The target was an NHL repeat-containing protein from Bdelloidea.

Target sequence: MVEGAKQGIVVAGGQGEGNGLTQLSYPKGVVVDQLHTVYVADRGNDRIMRWPKGATQGSVIIGGNGRGEQSNQLNQPFGLSFDRHGNLYVVDCGNHRVQICNMNSNAQDLFRIDLDTI

Starting minibinder sequence: NEMYEALRLWAEQQGYDDDVADKVAKDMEKYRKKLEKAVKKYEKKMKKVEKLKKELGDDDEEAKKERRRVLKEFKKTMKKMMKEMQEIDDKYHQ

In silico complex, binder last:
């Protein structure tokens, strides 16, 4: 049984490198919320994965639809962070943008900040 | 620190040697903290912008100017962080 954030992070990607729900490829960002849910920026698979406390496999919450710049795609996501209101910031490096997801709206209520424009 | 220890164990699972795993975990925790700080700063400043918009109207020029300034600062910070992480990736073949 995984307990607390430390054990949750160890379970994420515990089945080696790959694109399955228990696998990761070159992950770069990890954040844990107050419910001990682990979020991973799975850079090599261009997706954000979520492991609730006690989960044995993750689920894709953002991306995982091929590498690209469409709203449901990511390009080499690097970092994750929550703000105080529970919005998840995703640094979508290859697209030169930051995506901000309101996590209480199933990731469909998102804003994007293009880093190359005003 | 609990996050560092978790990242250290995760890095070992990815096959990094002990001393490389330690460095990778330290770098990941450092950049996690930097991103968290940048996001909290951006949120705090944008909260002030929203307050101005409520008091002065959505089209108020001072509120628009402040919003642009806050966004410009955040974008600059994000570009710097992306560059720094790429340098770390090059160093560790990530």
């Amino acid at each position: 049984m995984v307990e607390g954030a430390k054990q949750g992070i160890v379970v994420a990607g515990g089945q080696g490198e790959g694109n399955g729900l228990t696998q990761l490829s070159y992950p770069k960002g990890v954040v844990v919320d107050q419910l001990h849910t682990v979020y991973v920026a799975d850079r090599g698979n261009d997706r954000i994965m979520r492991w609730p406390k006690g989960a044995t496999q993750g689920s894709v919450i953002i991306g995982g639809n091929g590498r690209g710049e469409q709203s449901n795609q990511l390009n080499q996501p690097f970092g994750l962070s929550f703000d105080r209101h529970g919005n998840l910031y995703v640094v979508d490096c290859g697209n030169h943008r930051v995506q901000i997801c309101n996590m209480n709206s199933n990731a469909q209520d998102l804003f994007r900040i293009d880093l190359d424009t005003i | 620190n609990e996050m560092y220890e978790a990242l250290r164990l995760w890095a070992e699972q990815q096959g990094y040697d002990d001393d490389v795993a330690d460095k990778v975990a330290k770098d990941m925790e450092k950049y996690r903290k930097k991103l968290e700080k940048a996001v909290k700063k951006y949120e705090k400043k944008m909260k002030k912008v929203e307050k101005l918009k409520k008091e002065l109207g959505d089209d108020d020029e001072e509120a628009k100017k402040e919003r642009r300034r806050v966004l410009k600062e955040f974008k600059k910070t994000m570009k710097k962080m992306m560059k720094e992480m790429q340098e770390i990736d090059d160093k560790y073949h990530q």

All structures and outcomes described here were computed, and none was measured in an assay.

## Mutant 1: V39E

Introduced into the binder, V39E gave a predicted affinity that was severely compromised. Val39, in helix 2, had rested against target Ser81, Asp83 and Tyr89; with glutamate, no reliable pose was obtained. A carboxylate so near Asp83 was probably both repelled and poorly solvated. The starting sequence remained the working design.

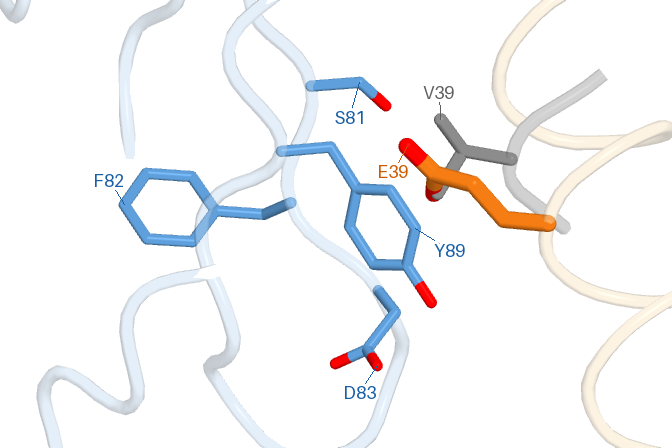
V39E beside target Ser81, Asp83 and Tyr89, with the old side chain gray, the new one orange and target residues blue. These views use one predicted model apiece and draw its polar contacts as dashes; the discussion ignores those that don't recur across predictions.

## Mutant 2: M3I and M82W

The M3I and M82W changes seemed to hurt predicted binding and were dropped. In helix 1, Met3 had only grazed target Val32, and Ile3 made no lasting contact. In helix 3, Met82 had lain against target Val91, Cys93, His96 and Leu115. Tryptophan reached Phe78 but lost Val91 and Leu115, suggesting that a rigid ring fitted less well than a flexible chain, although neither change was tested alone.

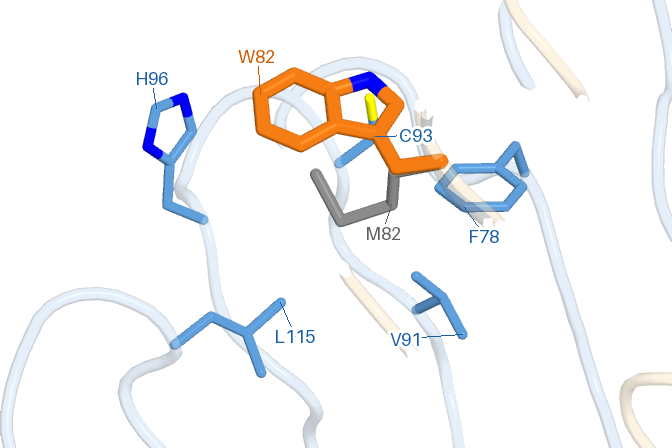
M82W with target Phe78, Val91, Cys93, His96 and Leu115.

## Mutant 3: F74Y and K75L

With F74Y and K75L in place, the binder was predicted to hold the target far more loosely, and both were discarded. In helix 3, Phe74 had contacted target Tyr89, Val98 and Ile113, while Lys75 had lain along Ile113 and Leu115 and hydrogen-bonded to the backbone of Asp114 and Thr117. The mutant had no dependable pose. Either the hydroxyl added at a largely nonpolar site or the lost amine could have been responsible.

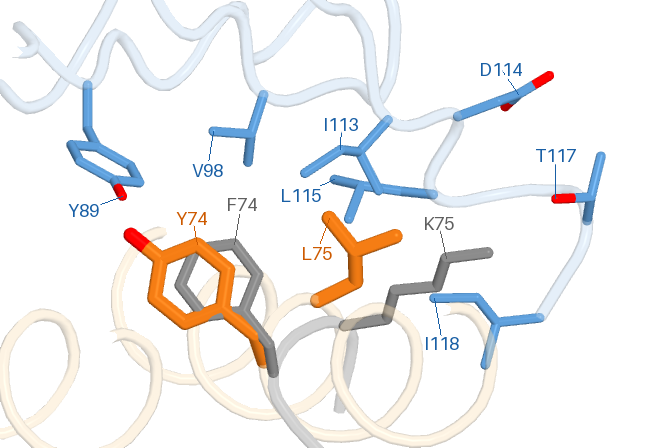
F74Y and K75L with target Tyr89, Val98, Ile113, Asp114, Leu115 and Thr117.

## Mutant 4: E43D and K47E

The E43D/K47E mutant, modelled with the target, was seemingly a stronger binder and became the working design. In helix 2, Asp43 retained the salt bridge to target Arg84 and hydrogen bond to His85 made by Glu43, though it lost the bond to the Arg84 backbone and still lay near the like-charged Asp83. Lys47 had made no stable contact, whereas Glu47 paired with Arg84. A more acidic surface plausibly suited this target loop, but the two contributions were not separated.

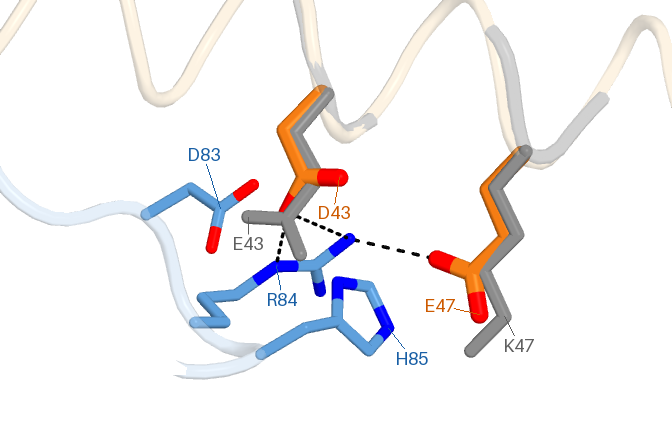
E43D and K47E with target Asp83, Arg84 and His85.

## Mutant 5: Y16F and K75F

Together, Y16F and K75F sharply reduced the predicted affinity and were rejected. Tyr16, in a binder loop, had touched target Tyr26, and Lys75 had hydrogen-bonded to the backbone of target Asp114, Thr117 and Ile118. No trustworthy pose emerged. Phenylalanine could not donate those bonds, a likely liability, although removing the Tyr16 hydroxyl may also have mattered.

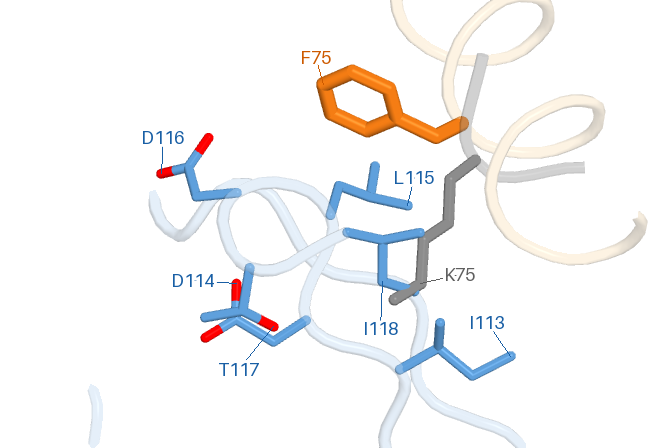
K75F beside the target segment from Ile113 to Ile118.

## Mutant 6: D89K

The D89K change appeared to hurt modelled binding badly and was not kept. Asp89, in helix 3, had formed salt bridges with target Lys28 and Arg43. Lysine lost both and placed its positive charge beside Arg43, while binder Met28 lost contact with target Lys28. This basic patch appeared to need an acidic partner.

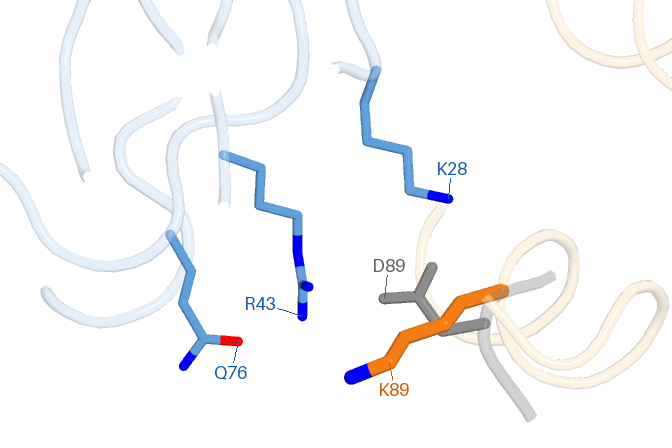
D89K with target Lys28, Arg43 and Gln76.

## Mutant 7: A6E and Y42K

Once A6E and Y42K were introduced, the binder was expected to bind much more loosely, so the working design stood. Ala6, in helix 1, had touched target Ile9, but Glu6 found no steady partner. Tyr42, in helix 2, had lain against target Tyr89 and Ile113; lysine kept Tyr89, adding a hydrogen bond, but lost Ile113. The pose shifted, and binder Val39 left target Ser81. Both changes put charge at hydrophobic contacts, and either could have caused the loss.

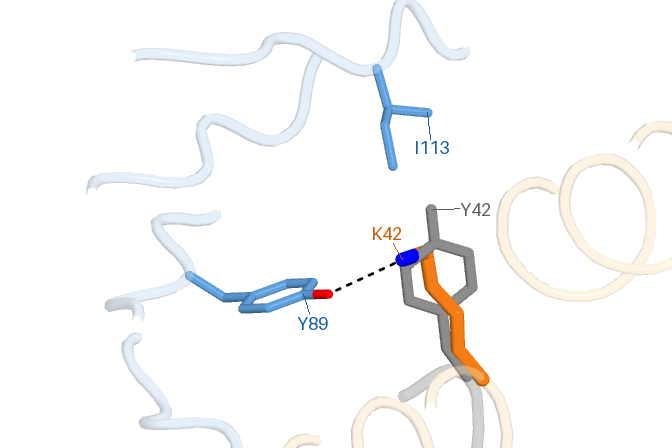
Y42K with target Tyr89 and Ile113.

## Mutant 8: L71A and K75T

In the modelled complex, the L71A/K75T mutant was a far weaker binder and was set aside. Position 71, in helix 3, was marginal throughout, brushing target Ile113 as leucine and Ile118 as alanine. Thr75 touched target Leu115 and Ile118 but lost Ile113 and all the hydrogen bonds of Lys75. Threonine was probably too short to reach the same backbone, though its effect was not isolated.

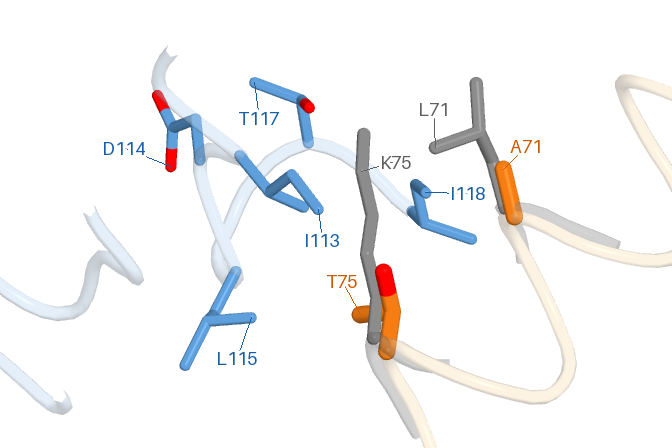
L71A and K75T with target Ile113, Asp114, Leu115, Thr117 and Ile118.

## Mutant 9: F74L

F74L gave a computed affinity that was greatly diminished, and phenylalanine was retained. Where the ring had fitted against target Tyr89, Val98 and Ile113, leucine only skimmed Ile113. Hydrophobicity alone therefore seemed insufficient, and the site probably required the reach and flat face of the ring.

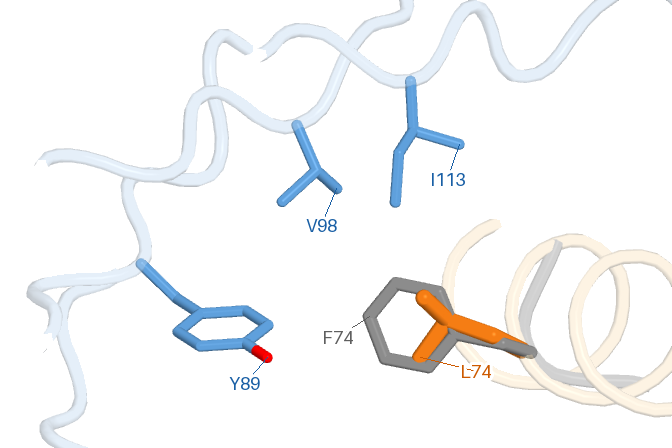
F74L with target Tyr89, Val98 and Ile113.

## Mutant 10: R32Q and Y42F

The R32Q and Y42F changes seemed to help predicted binding, and both entered the working design. In helix 2, Arg32 had scarcely reached target Val30, whereas glutamine settled against Gly29 and hydrogen-bonded to the Leu80 backbone. Phe42 preserved the contacts with target Tyr89 and Ile113, so the hydroxyl appeared dispensable. Helix 1 also gained contacts with target Pro27, Gly29 and Val32, but lost Ile9. A compact, neutral amide may have suited the target's strands better than arginine, although the gain belonged to the pair.

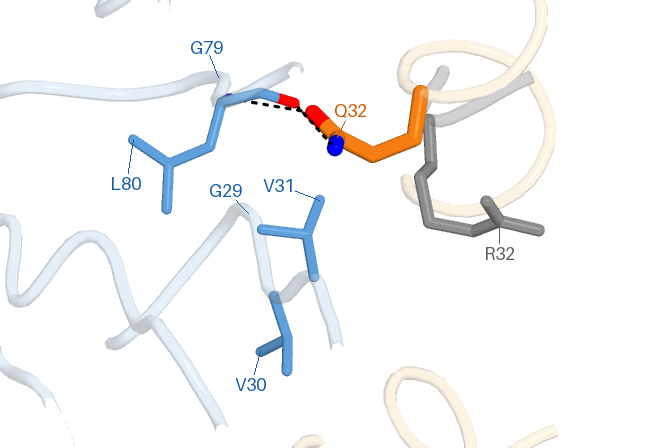
R32Q with target Gly29, Val30, Val31, Gly79 and Leu80.

## Mutant 11: Y31M and M85P

Carrying Y31M and M85P, the binder was predicted to bind more loosely, and neither change was kept. Position 31, in helix 2, touched target Phe78 before and after. Met85, in helix 3, had spanned target Phe78, Val91 and Cys93, but proline reached only Phe78. Lost packing probably contributed, and proline may additionally have strained the helix.

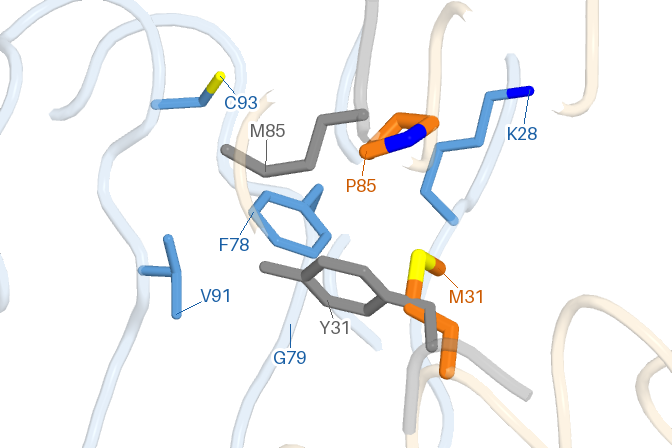
Y31M and M85P with target Phe78, Val91 and Cys93.

## Mutant 12: F74Y

The F74Y mutant was, by prediction, a much weaker binder and was rejected. Tyrosine kept target Tyr89 and Ile113 but lost Val98, and binder Leu7, Trp10 and Tyr16 lost contacts elsewhere. The site apparently had no room or partner for a hydroxyl. With mutant 9, this pointed to a specific preference for phenylalanine, and it suggested that F74Y alone could have accounted for the decline in mutant 3.

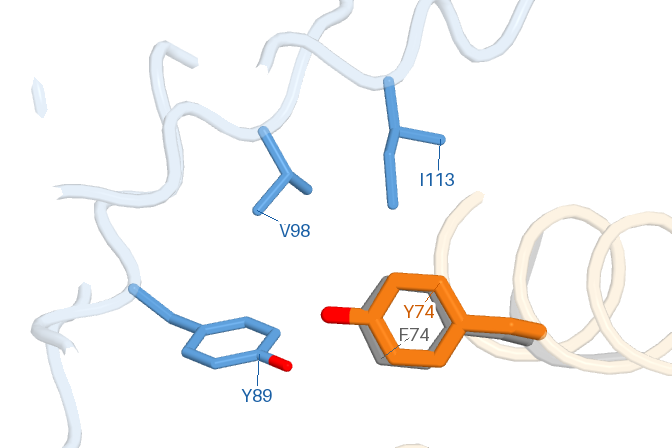
F74Y with target Tyr89, Val98 and Ile113.

## Mutant 13: Q13Y and Q32Y

Introducing Q13Y and Q32Y lowered the predicted affinity, and both glutamines stayed. In helix 1, Gln13 had lightly touched target Gly14 and Gly16; tyrosine lay against Gly13 and Gly14 and hydrogen-bonded to the Val10 backbone. Tyr32 retained the glutamine's contacts and added target Val31, Gly79 and a bond to the Phe78 backbone. Binder Trp10 moved from target Leu24 and Ser25 toward Ile9 and Ala12. These richer contacts did not explain the decline.

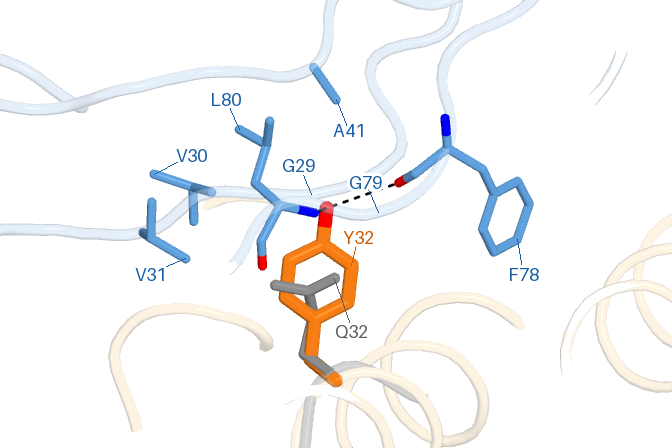
Q32Y with target Gly29, Val31, Phe78, Gly79 and Leu80.

## Mutant 14: M85F and I88Y

The M85F and I88Y changes appeared to harm computed binding and were not carried forward. Position 88, in helix 3, contacted target Phe78 with either side chain. Phe85, like Pro85 earlier, kept Phe78 but lost Val91 and Cys93. Methionine's flexible chain may have been needed to reach them, although both replacements came with a second change.

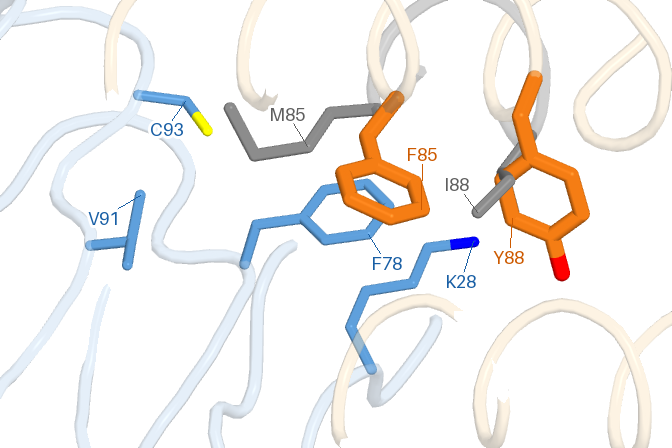
M85F and I88Y with target Lys28, Phe78, Val91 and Cys93.

## Mutant 15: K75Y and K79R

With K75Y and K79R installed, the binder was expected to grip the target far less tightly, and both lysines were retained. Tyr75 lay against target Ile113, Leu115 and Ile118 but made no bonds to the Asp114 or Thr117 backbone. In the same helix, Arg79 preserved the hydrogen bond to the target Leu115 backbone but lost the packing against that residue. As in mutant 8, nonpolar contact seemingly could not replace the Lys75 amine, though K79R may have shared the cost.

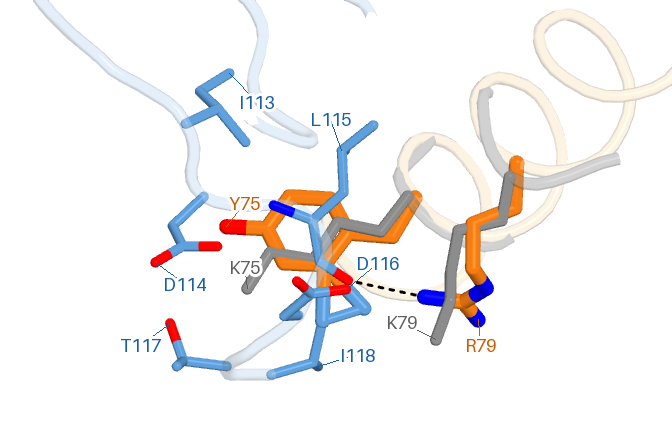
K75Y and K79R beside the target segment from Ile113 to Ile118.

## Mutant 16: W10L

Modelled in complex, the W10L mutant was seemingly a tighter binder, and it became the working design. Trp10, in helix 1, had covered the target loop from Leu24 to Pro27 and hydrogen-bonded to the Leu24 backbone; leucine touched only Pro27. Binder Glu2 gained a hydrogen bond to target His36, and binder Leu7 traded Pro27 for Val30. The smaller side chain may have let the helix seat more comfortably, since its own contacts did not account for the gain.

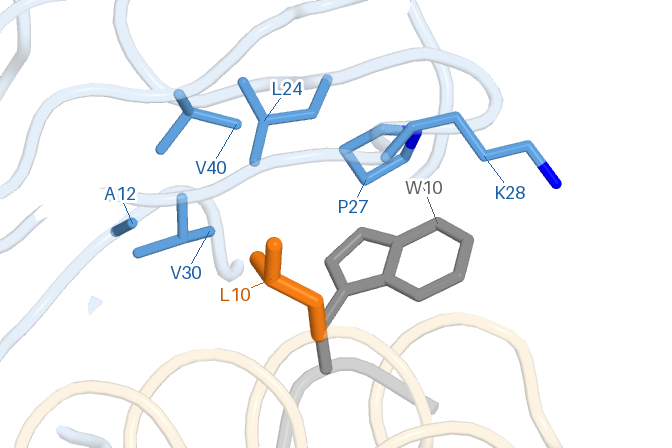
W10L with target Leu24, Pro27, Lys28 and Val30, the old binder laid onto the new pose.

## Mutant 17: E47L and Q94F

E47L and Q94F left the predicted affinity essentially conserved, and the working design was unchanged. Leu47 gave up the salt bridge to target Arg84. At the binder's C-terminus, Gln94 had hydrogen-bonded to target Lys28; phenylalanine did so through its backbone and also lay against that lysine. Either the Glu47 salt bridge mattered little or the new packing offset its loss.

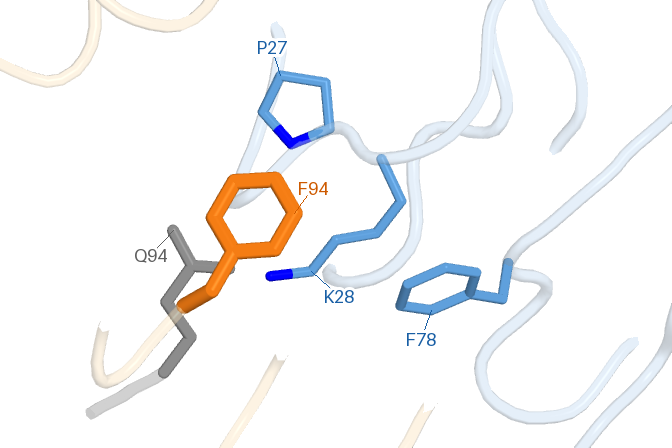
Q94F with target Pro27, Lys28 and Phe78.

## Final design and target preferences

The best design was mutant 16, which combined W10L, R32Q, Y42F, E43D and K47E. It had a confidently modelled interface and was predicted to bind far better than the start.

Final sequence: NEMYEALRLLAEQQGYDDDVADKVAKDMEKYQKKLEKAVKKFDKKMEKVEKLKKELGDDDEEAKKERRRVLKEFKKTMKKMMKEMQEIDDKYHQ

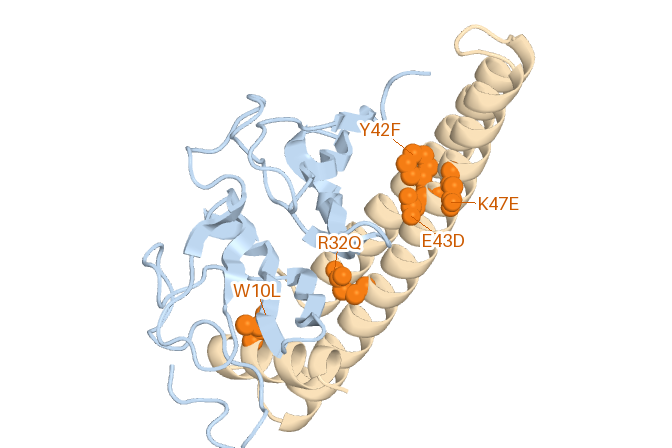
The whole final complex, with the target pale blue, the binder pale orange and side chains that differ from the start as orange spheres.

The predictions favored a close-fitting hydrophobic face on binder helices 2 and 3. Phe74 against target Tyr89, Val98 and Ile113 was the clearest requirement, together with a small, uncharged residue at binder position 39. Paired changes also supported an aromatic ring at 42 and flexible methionines at 82 and 85, near target Cys93. Binder Leu35 and Met78 belonged to this face but were never varied.

Around it, the predictions favored an acid at binder position 89, facing target Lys28 and Arg43, and a lysine at 75 to bond with the backbone of target Asp114 and Thr117, although Lys75 was never changed alone. Gln32 near the target Leu80 backbone and Asp43 near target Arg84 and His85 arrived in favorable pairs, while the need for Glu47 was less certain. At binder position 10, leucine was preferred to tryptophan.

The predictions disfavored charge within the hydrophobic face, a positive residue at 89, a smaller or hydroxylated side chain at 74, proline at 85, and bulky rings in place of the methionines or Lys75. Additional contacts did not by themselves signal better predicted binding.